Scientist: How does an antibody grip loops rich in asparagine, histidine and charged side chains, with little hydrophobic surface to bury? That is the problem at this site on an F5/8 type C domain-containing protein from Dyadobacter.

The target sequence is MKKNIFQLMMALVVTASFTGCSDDRIDYPLAAKADRSGWAITAVSSEQGDGSENTGLASAVLDGDVNTIWHTQYDPDHPGFPHWFVVDMKKPNKMISVDLTARQNNKNGFTKFKLEGSANGETWTNLGEFKFVPATITPQSFPVSSATGYQYLKFTALEGLSVHTFLAEMEVFVNE

The starting antibody Fv is VH: EVKLLESGPGLVQPSQTLSLTCTVSGFSVTNFGVSWVRQPPGKGLEWIAAISANGKTEYNSALKSRLSINRDTSKSQVFLKMNSLQTEDTAIYFCTRFDPTDGLDYWGPGTMVTVSS VL: DIQMTQSPPSLSASLGDKVTITCQASQDVKKLVAWYQQKPGKAPRQLIRYASYLDLGTPSRFSGSGSGRDFSFSISNVASEDIASYYCLQGRPLSTFGAGTKLEIK

Predicted complex (target, then binder):
């Protein structure tokens, strides 16, 4: 299990009132790492389930092990971008941020992606487009603006440094 | 930083067994495979064996009966054994990191093995 | 096993030339072909992966193309530092190298 130390603090605690701030109580949502144990991958563009890597299935992004990866198909076919998967979080979540951890020690992954949320798995709301650094081995955090609780999260890699792509982990931080 | 380094005996006699070690750093052998490639003096490259991240092994068909590849994941080492050496096995032996889609992307400097009476 | 027939076995070029090396696979290997440069006394260096993707640090005058069974590797504007042997490798199990092409500058 990866260490979960990231805290999002937008704290303007009591000491911040000297600039004329009228809000002397700031309620920041406590970012909690969502429990992924019941989550499922319901759809994927492609995956390599029989590969030589420590798994190629999209479900690897949920298993807490950076040494297992989702890898897009490379045998018998090699589909290109966009590469995507859909997560069923089994209940609506008001998301605060998403952490993505690249495939370890590989520099040829995706460089741009988007996230979309859905209540029903059919109608999708854009949650943002982001740049990603595939050579960085530590988790990269991306703020997600989500006033609505969504049960489904779609990850779409838009471009990268190979025809294929891969991802080691996706963590979601939620309100509550 | 990804690095690979071969070590081996240098000189061996015919009929003996070759034992080579590839020591890696900067990646886990459970995340990337390691291949062995040899090059006889003045000749081309010959792929000889690999062990994948999941531990699956593959061998050059012509050499398979004489080869074994194993690893010690806790020491970040991959071992190549070749039985029944012949003078034709004289070559520089390289270990390389391999990935099914990215190829043989990092190479050791190679170690010379001479098979001579 | 999949054989890689590489030609020509040697090339002699003038500075600034464009040269092309080919590899033909005995079976369909999709785009799982890489190209390697080996300078005398050195380990090989991967230049191109997946038929056409340049590895980091590969000059843009190098290029690769092909899919299936027929693959090409080209150097435009040949420079003196390009003196080397060049090899194709098919990446389907079991991997096999082409026989190599020695490039010399006249």

Colleague: Every structure, gain and loss we discuss is a computational estimate, not a measurement. Binder residues carry HC or LC for heavy or light chain, unprefixed residues belong to the target, and numbering is sequential along each chain.

Scientist: What does HC N31R + LC L32I + LC R49K do? HC Asn31 hydrogen-bonds to Asn67, LC Leu32 grazes Tyr74, and LC Arg49 bonds to Asn108 and the Leu161 backbone.

Colleague: It ranks lower than the parent, our running best. HC Arg31 reaches the Asn67 backbone, LC Ile32 meets His78, and LC Lys49 keeps both bonds, so the contacts offer no clear explanation.

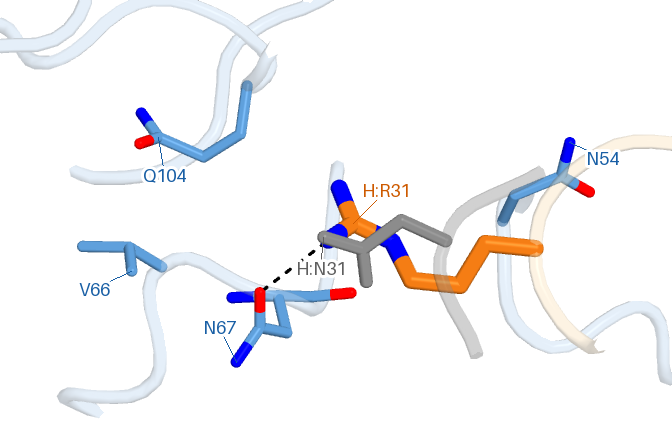
HC N31R near Asn67 and Gln104, with the old side chain gray, the new orange and target residues blue. Only one of the repeated predictions is pictured each time, with dashes for its possible hydrogen bonds; the text follows the consensus of the predictions, so the two can differ.

Scientist: And HC T30F + HC F32W + HC D102P + LC Y53H? The originals contact Asn54, the Arg103 loop, Asn106 and Asn108, and Leu161 through Val163, respectively.

Colleague: That scores far below the parent, with no reliable placement on the target. Proline cannot reproduce aspartate's hydrogen bonds, which may contribute.

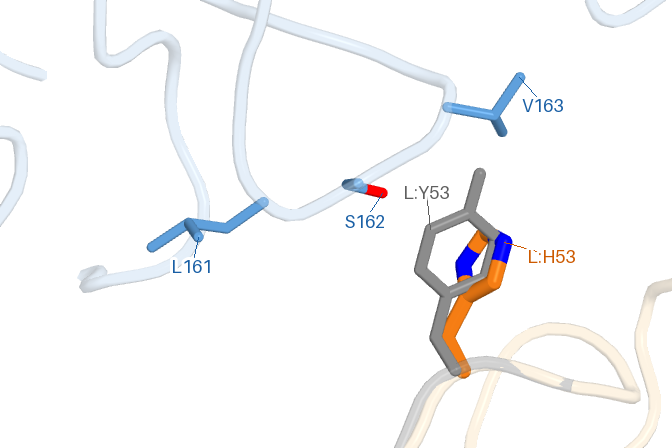
LC Y53H beside Leu161, Ser162 and Val163, overlaid on the parent's pose.

Scientist: Consider HC D102S + LC Y50R + LC L56K. Besides that same aspartate, it replaces LC Tyr50, against His78, Val163 and His164, and LC Leu56, against Lys107.

Colleague: The calculation strongly disfavors it, and its binding geometry is uncertain. Lost aromatic packing or added positive charge near Lys107 could be responsible.

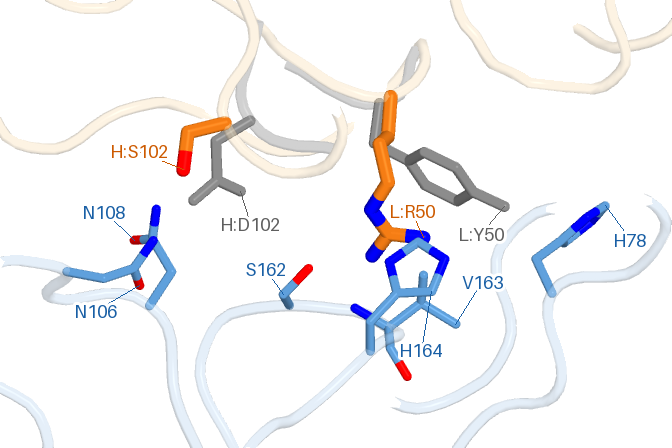
LC Y50R + HC D102S on the parent's pose, near His78, Asn106, Asn108 and His164.

Scientist: What about HC V29L + HC F98Y + LC K30S + LC G91L? Only LC Lys30 has a steady partner, His78.

Colleague: This ranks far higher and becomes the parent. The added hydroxyl lets HC Tyr98 hydrogen-bond to Ser52. LC Ser30 only skims the target, LC Lys31 takes over against His78, and HC Thr101 gains a bond to His164. Neither leucine makes steady contact, though they might shape the binder's loops. No single mutation can take the credit.

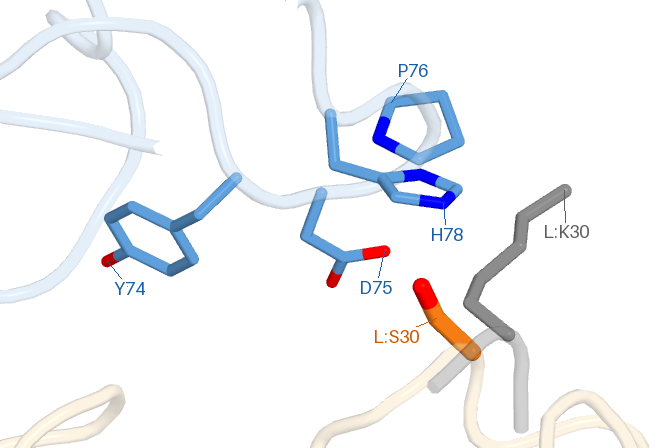
LC K30S beside Tyr74, Asp75, Pro76 and His78.

Scientist: How does HC N31S + HC F32Y + HC T101V + LC L32H fare? HC Asn31 and HC Phe32 hold the Arg103 loop, HC Thr101 bonds to His71 and His164, and LC Leu32 lies against Tyr74 and Asp75.

Colleague: It is expected to hurt. HC Ser31, HC Tyr32 and LC His32 find hydrogen bonds to Asn67, Asn106 and the Tyr74 backbone. But valine, shaped like threonine without the hydroxyl, loses both histidine bonds, which may outweigh those gains.

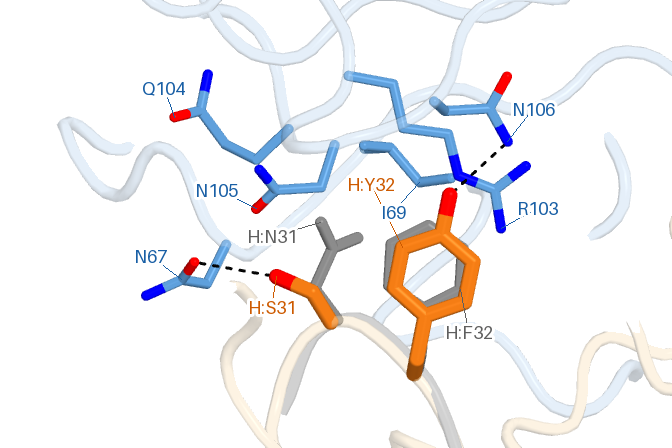
HC F32Y + HC N31S near Asn67, Arg103 and Asn106.

Scientist: And HC T30R + HC T57I + HC P100K? HC Thr30 bonds through its backbone to Asn54, HC Thr57 has no steady partner, and HC Pro100 rests against Ser52 and Tyr74.

Colleague: This scores above the parent and replaces it. HC Arg30 keeps the backbone bond, lies along Asn67 and forms a salt bridge with Asp65, a plausible source of the gain. HC Lys100 retains proline's partners, and HC Ile57 stays out of steady contact. HC Asn54 and HC Lys56 add bonds to the target backbone, although those from HC Tyr98 to Ser52 and HC Thr101 to His164 disappear.

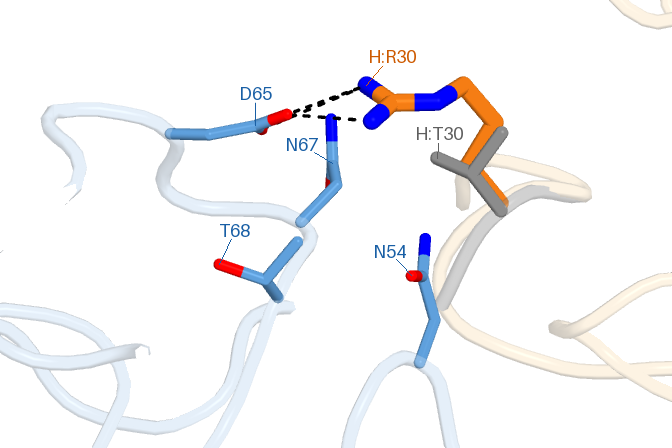
HC T30R with Asn54, Asp65 and Asn67.

Scientist: Take HC N54Y + LC R49E + LC L56I. HC Asn54 bonds to the backbone from Gly51 through Glu53, LC Arg49 to Asn108, Leu161 and Ser162, and LC Leu56 touches Lys107.

Colleague: It ranks far lower. LC Glu49 pairs with Lys107, but LC Ile56 loses contact and HC Tyr54 merely brushes the target. A bulky ring probably cannot replace a small amide nestled against backbone.

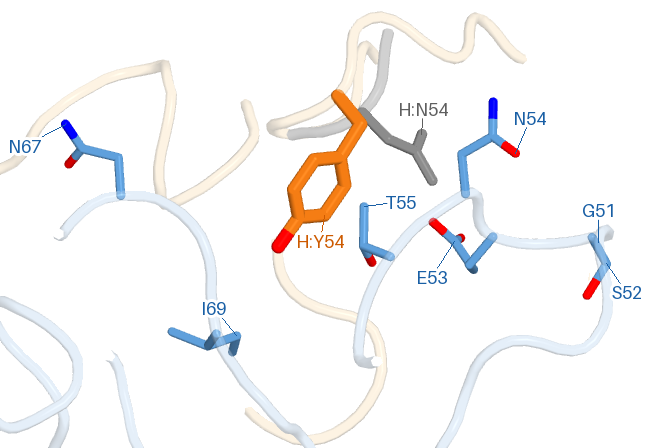
HC N54Y beside the target loop from Gly51 to Thr55.

Scientist: What of HC F27L + HC D99Y + LC K31L + LC L32E? HC Phe27 touches Asn105, HC Asp99 pairs with Arg103 while close to Glu53, and the LC residues cover His78, Tyr74 and Asp75.

Colleague: The set is strongly disfavored. HC Tyr99 bonds to Asn105 and LC Glu32 to His78, but the salt bridges to Arg103 and Asp65 vanish. Relieving repulsion near Glu53 apparently does not compensate.

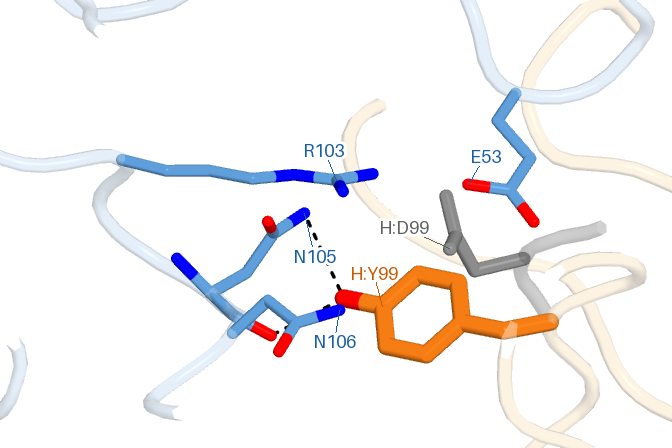
HC D99Y among Glu53, Arg103 and Asn105.

Scientist: And HC R30T + HC K100D + LC K31Y + LC L94T? HC Arg30 pairs with Asp65, HC Lys100 meets Ser52 and Tyr74, LC Lys31 meets His78, and LC Leu94 has no regular partner.

Colleague: It scores far below the parent, without a trustworthy arrangement. Removing the salt bridge while adding an acid near the Glu53 loop might explain that.

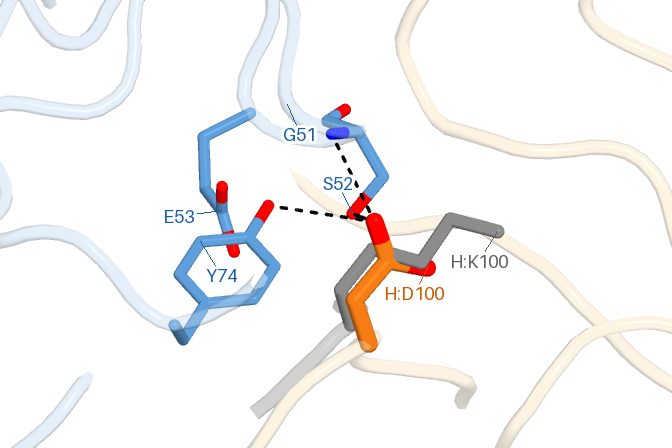
HC K100D near Ser52, Glu53 and Tyr74.

Scientist: How about HC R30N + HC F32W + LC L32F? That changes the Asp65 partner, the ring against Arg103, Asn105 and Asn106, and the leucine against Tyr74 and Asp75.

Colleague: It ranks lower. HC Trp32 bonds to the Gln104 backbone and LC Phe32 keeps leucine's partners. However, the shorter, neutral HC Asn30 loses Asp65, and HC Thr101 leaves His71, both plausible costs.

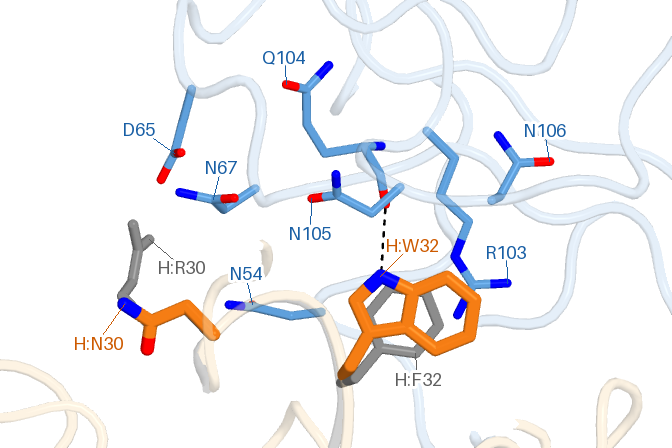
HC F32W + HC R30N with Asp65, Arg103 and Gln104.

Scientist: Then HC F32W + HC S52D + HC Y106Q? Alongside that same ring, HC Ser52 touches the target's Ser52, while HC Tyr106 has no steady contact.

Colleague: The calculation disfavors it. Tryptophan again bonds to Gln104, and HC Asp52 keeps serine's contact, but HC Asn54 loses bonds to the Gly51 and Ser52 backbone. The new acid may unsettle this already acidic loop.

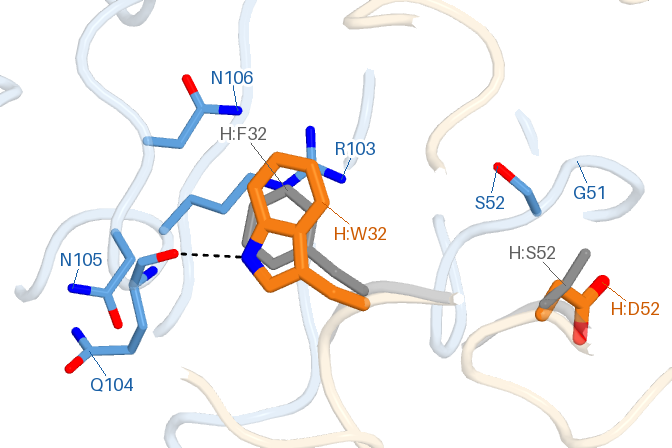
HC F32W + HC S52D near Gly51, Ser52, Arg103 and Gln104.

Scientist: Consider HC G26L + HC R30K + HC N54L + HC R97N. HC Gly26 and HC Arg97 both bond to Asn105, while the others hold Asp65 and the Ser52 loop.

Colleague: This is expected to hurt badly. Both those Asn105 bonds go, HC Leu54 has no amide to offer the loop, and HC Lys30 touches Asn67 without bridging to Asp65. Positive charge alone may be insufficient there.

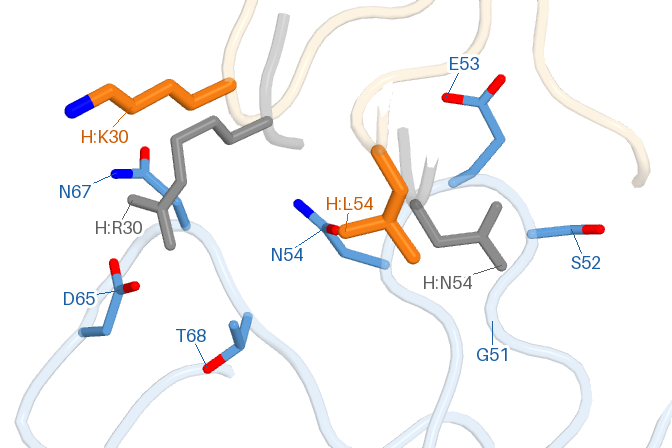
HC N54L + HC R30K with Ser52, Asn54, Asp65 and Asn67.

Scientist: What happens with HC S28P + HC R30Q + LC R49P + LC R92G? The serine grazes Asn67, and the arginines engage Asp65, Asn108 and Asp75, respectively.

Colleague: It ranks much lower. HC Pro28 meets Gln104 and HC Gln30 meets Asn67, but both LC positions disengage. The new packing probably cannot repay the lost salt bridges and hydrogen bonds.

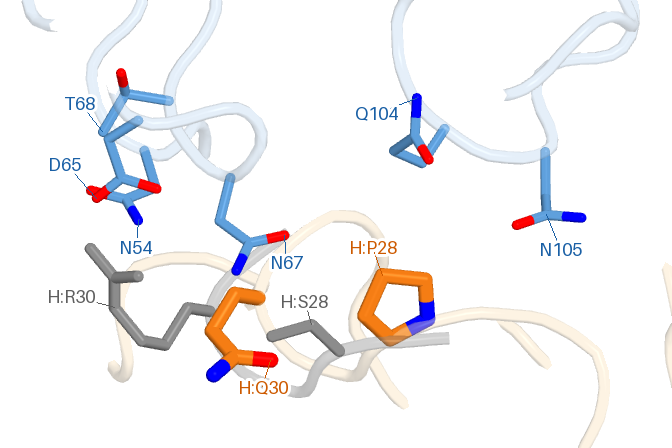
HC R30Q + HC S28P near Asp65, Asn67 and Gln104.

Scientist: And HC S52T + HC A53T + HC R97L + LC L32F? The small residues border the Ser52 loop, HC Arg97 bonds to the Asn105 backbone, and LC Leu32 covers Tyr74 and Asp75.

Colleague: It is heavily disfavored, and no dependable complex emerges. Crowding by branched threonines or loss of the arginine bond are possible causes.

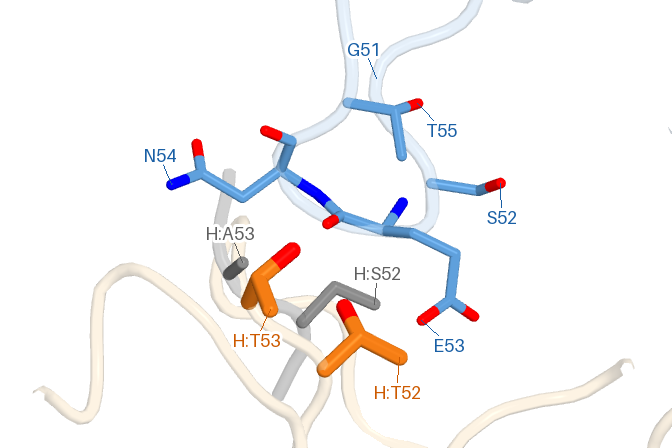
HC A53T + HC S52T beside target Gly51 through Thr55.

Scientist: What about HC R30G + HC S52L + HC D99G + HC D102R? The parent's partners include Asp65, Ser52, Arg103 and Asn108, respectively.

Colleague: That scores far below the parent, with its placement unresolved. It removes salt-bridging side chains and puts arginine near Lys107, so poor charge matching is a reasonable guess.

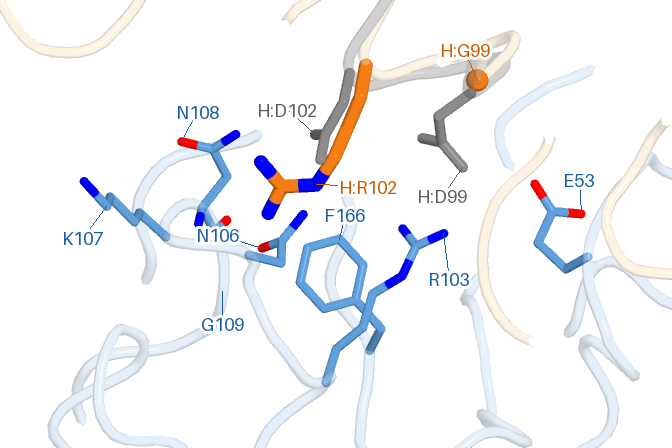
HC D102R + HC D99G overlaid on the parent's pose, near Arg103, Lys107 and Asn108.

Scientist: And HC S28L + HC K56Q + LC R49N + LC Y50D? HC Ser28 skims Asn67, HC Lys56 bonds to the Asp50 and Gly51 backbone, LC Arg49 links Asn108 with Ser162, and LC Tyr50 sits among Tyr74, His78, Val163 and His164.

Colleague: It ranks lower. LC Asp50 bonds to Ser162 and His164, but the other new residues make only glancing contact. Shorter reach and lost ring packing probably both matter.

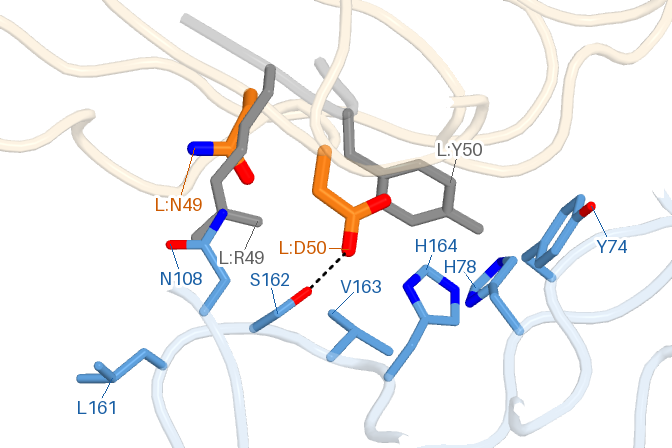
LC Y50D + LC R49N with Tyr74, His78, Asn108, Ser162 and His164.

Scientist: Which design comes out best overall?

Colleague: The one carrying HC V29L + HC T30R + HC T57I + HC F98Y + HC P100K + LC K30S + LC G91L. It ranks far higher than the start, with a confidently predicted interface.

Its sequence is VH: EVKLLESGPGLVQPSQTLSLTCTVSGFSLRNFGVSWVRQPPGKGLEWIAAISANGKIEYNSALKSRLSINRDTSKSQVFLKMNSLQTEDTAIYFCTRYDKTDGLDYWGPGTMVTVSS VL: DIQMTQSPPSLSASLGDKVTITCQASQDVSKLVAWYQQKPGKAPRQLIRYASYLDLGTPSRFSGSGSGRDFSFSISNVASEDIASYYCLQLRPLSTFGAGTKLEIK

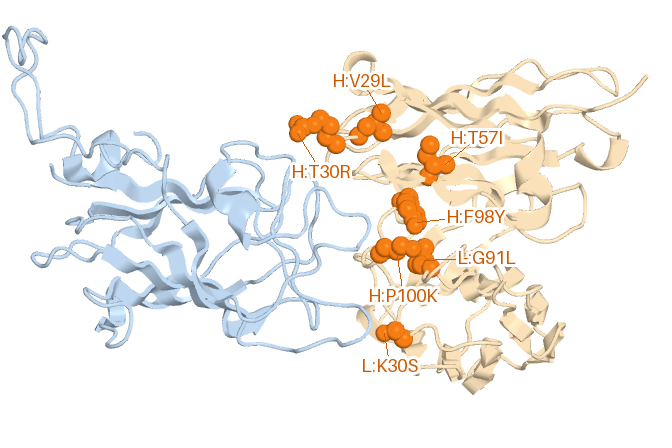
The whole final complex, target pale blue and binder pale orange, with side chains that differ from the start as orange spheres.

Scientist: So what does this target want from a binder?

Colleague: Mutations come in groups here, so each preference is an inference. The predictions favor matched charges, with HC Arg30 facing Asp65, LC Arg92 facing Asp75, and HC Asp99 facing Arg103. They favor compact polar side chains against the loops: HC Asn54 along the Ser52 backbone, HC Thr101 at His71, and HC Asp102 at Asn106 and Asn108. Long donors at HC Lys56, HC Arg97 and LC Arg49 reach target backbone, while HC Phe32, LC Tyr50 and LC Tyr53 supply aromatic packing.

They disfavor shortening those arginines, adding bulk or acid beside the Ser52 loop, and trading established hydrogen bonds for hydrophobic side chains.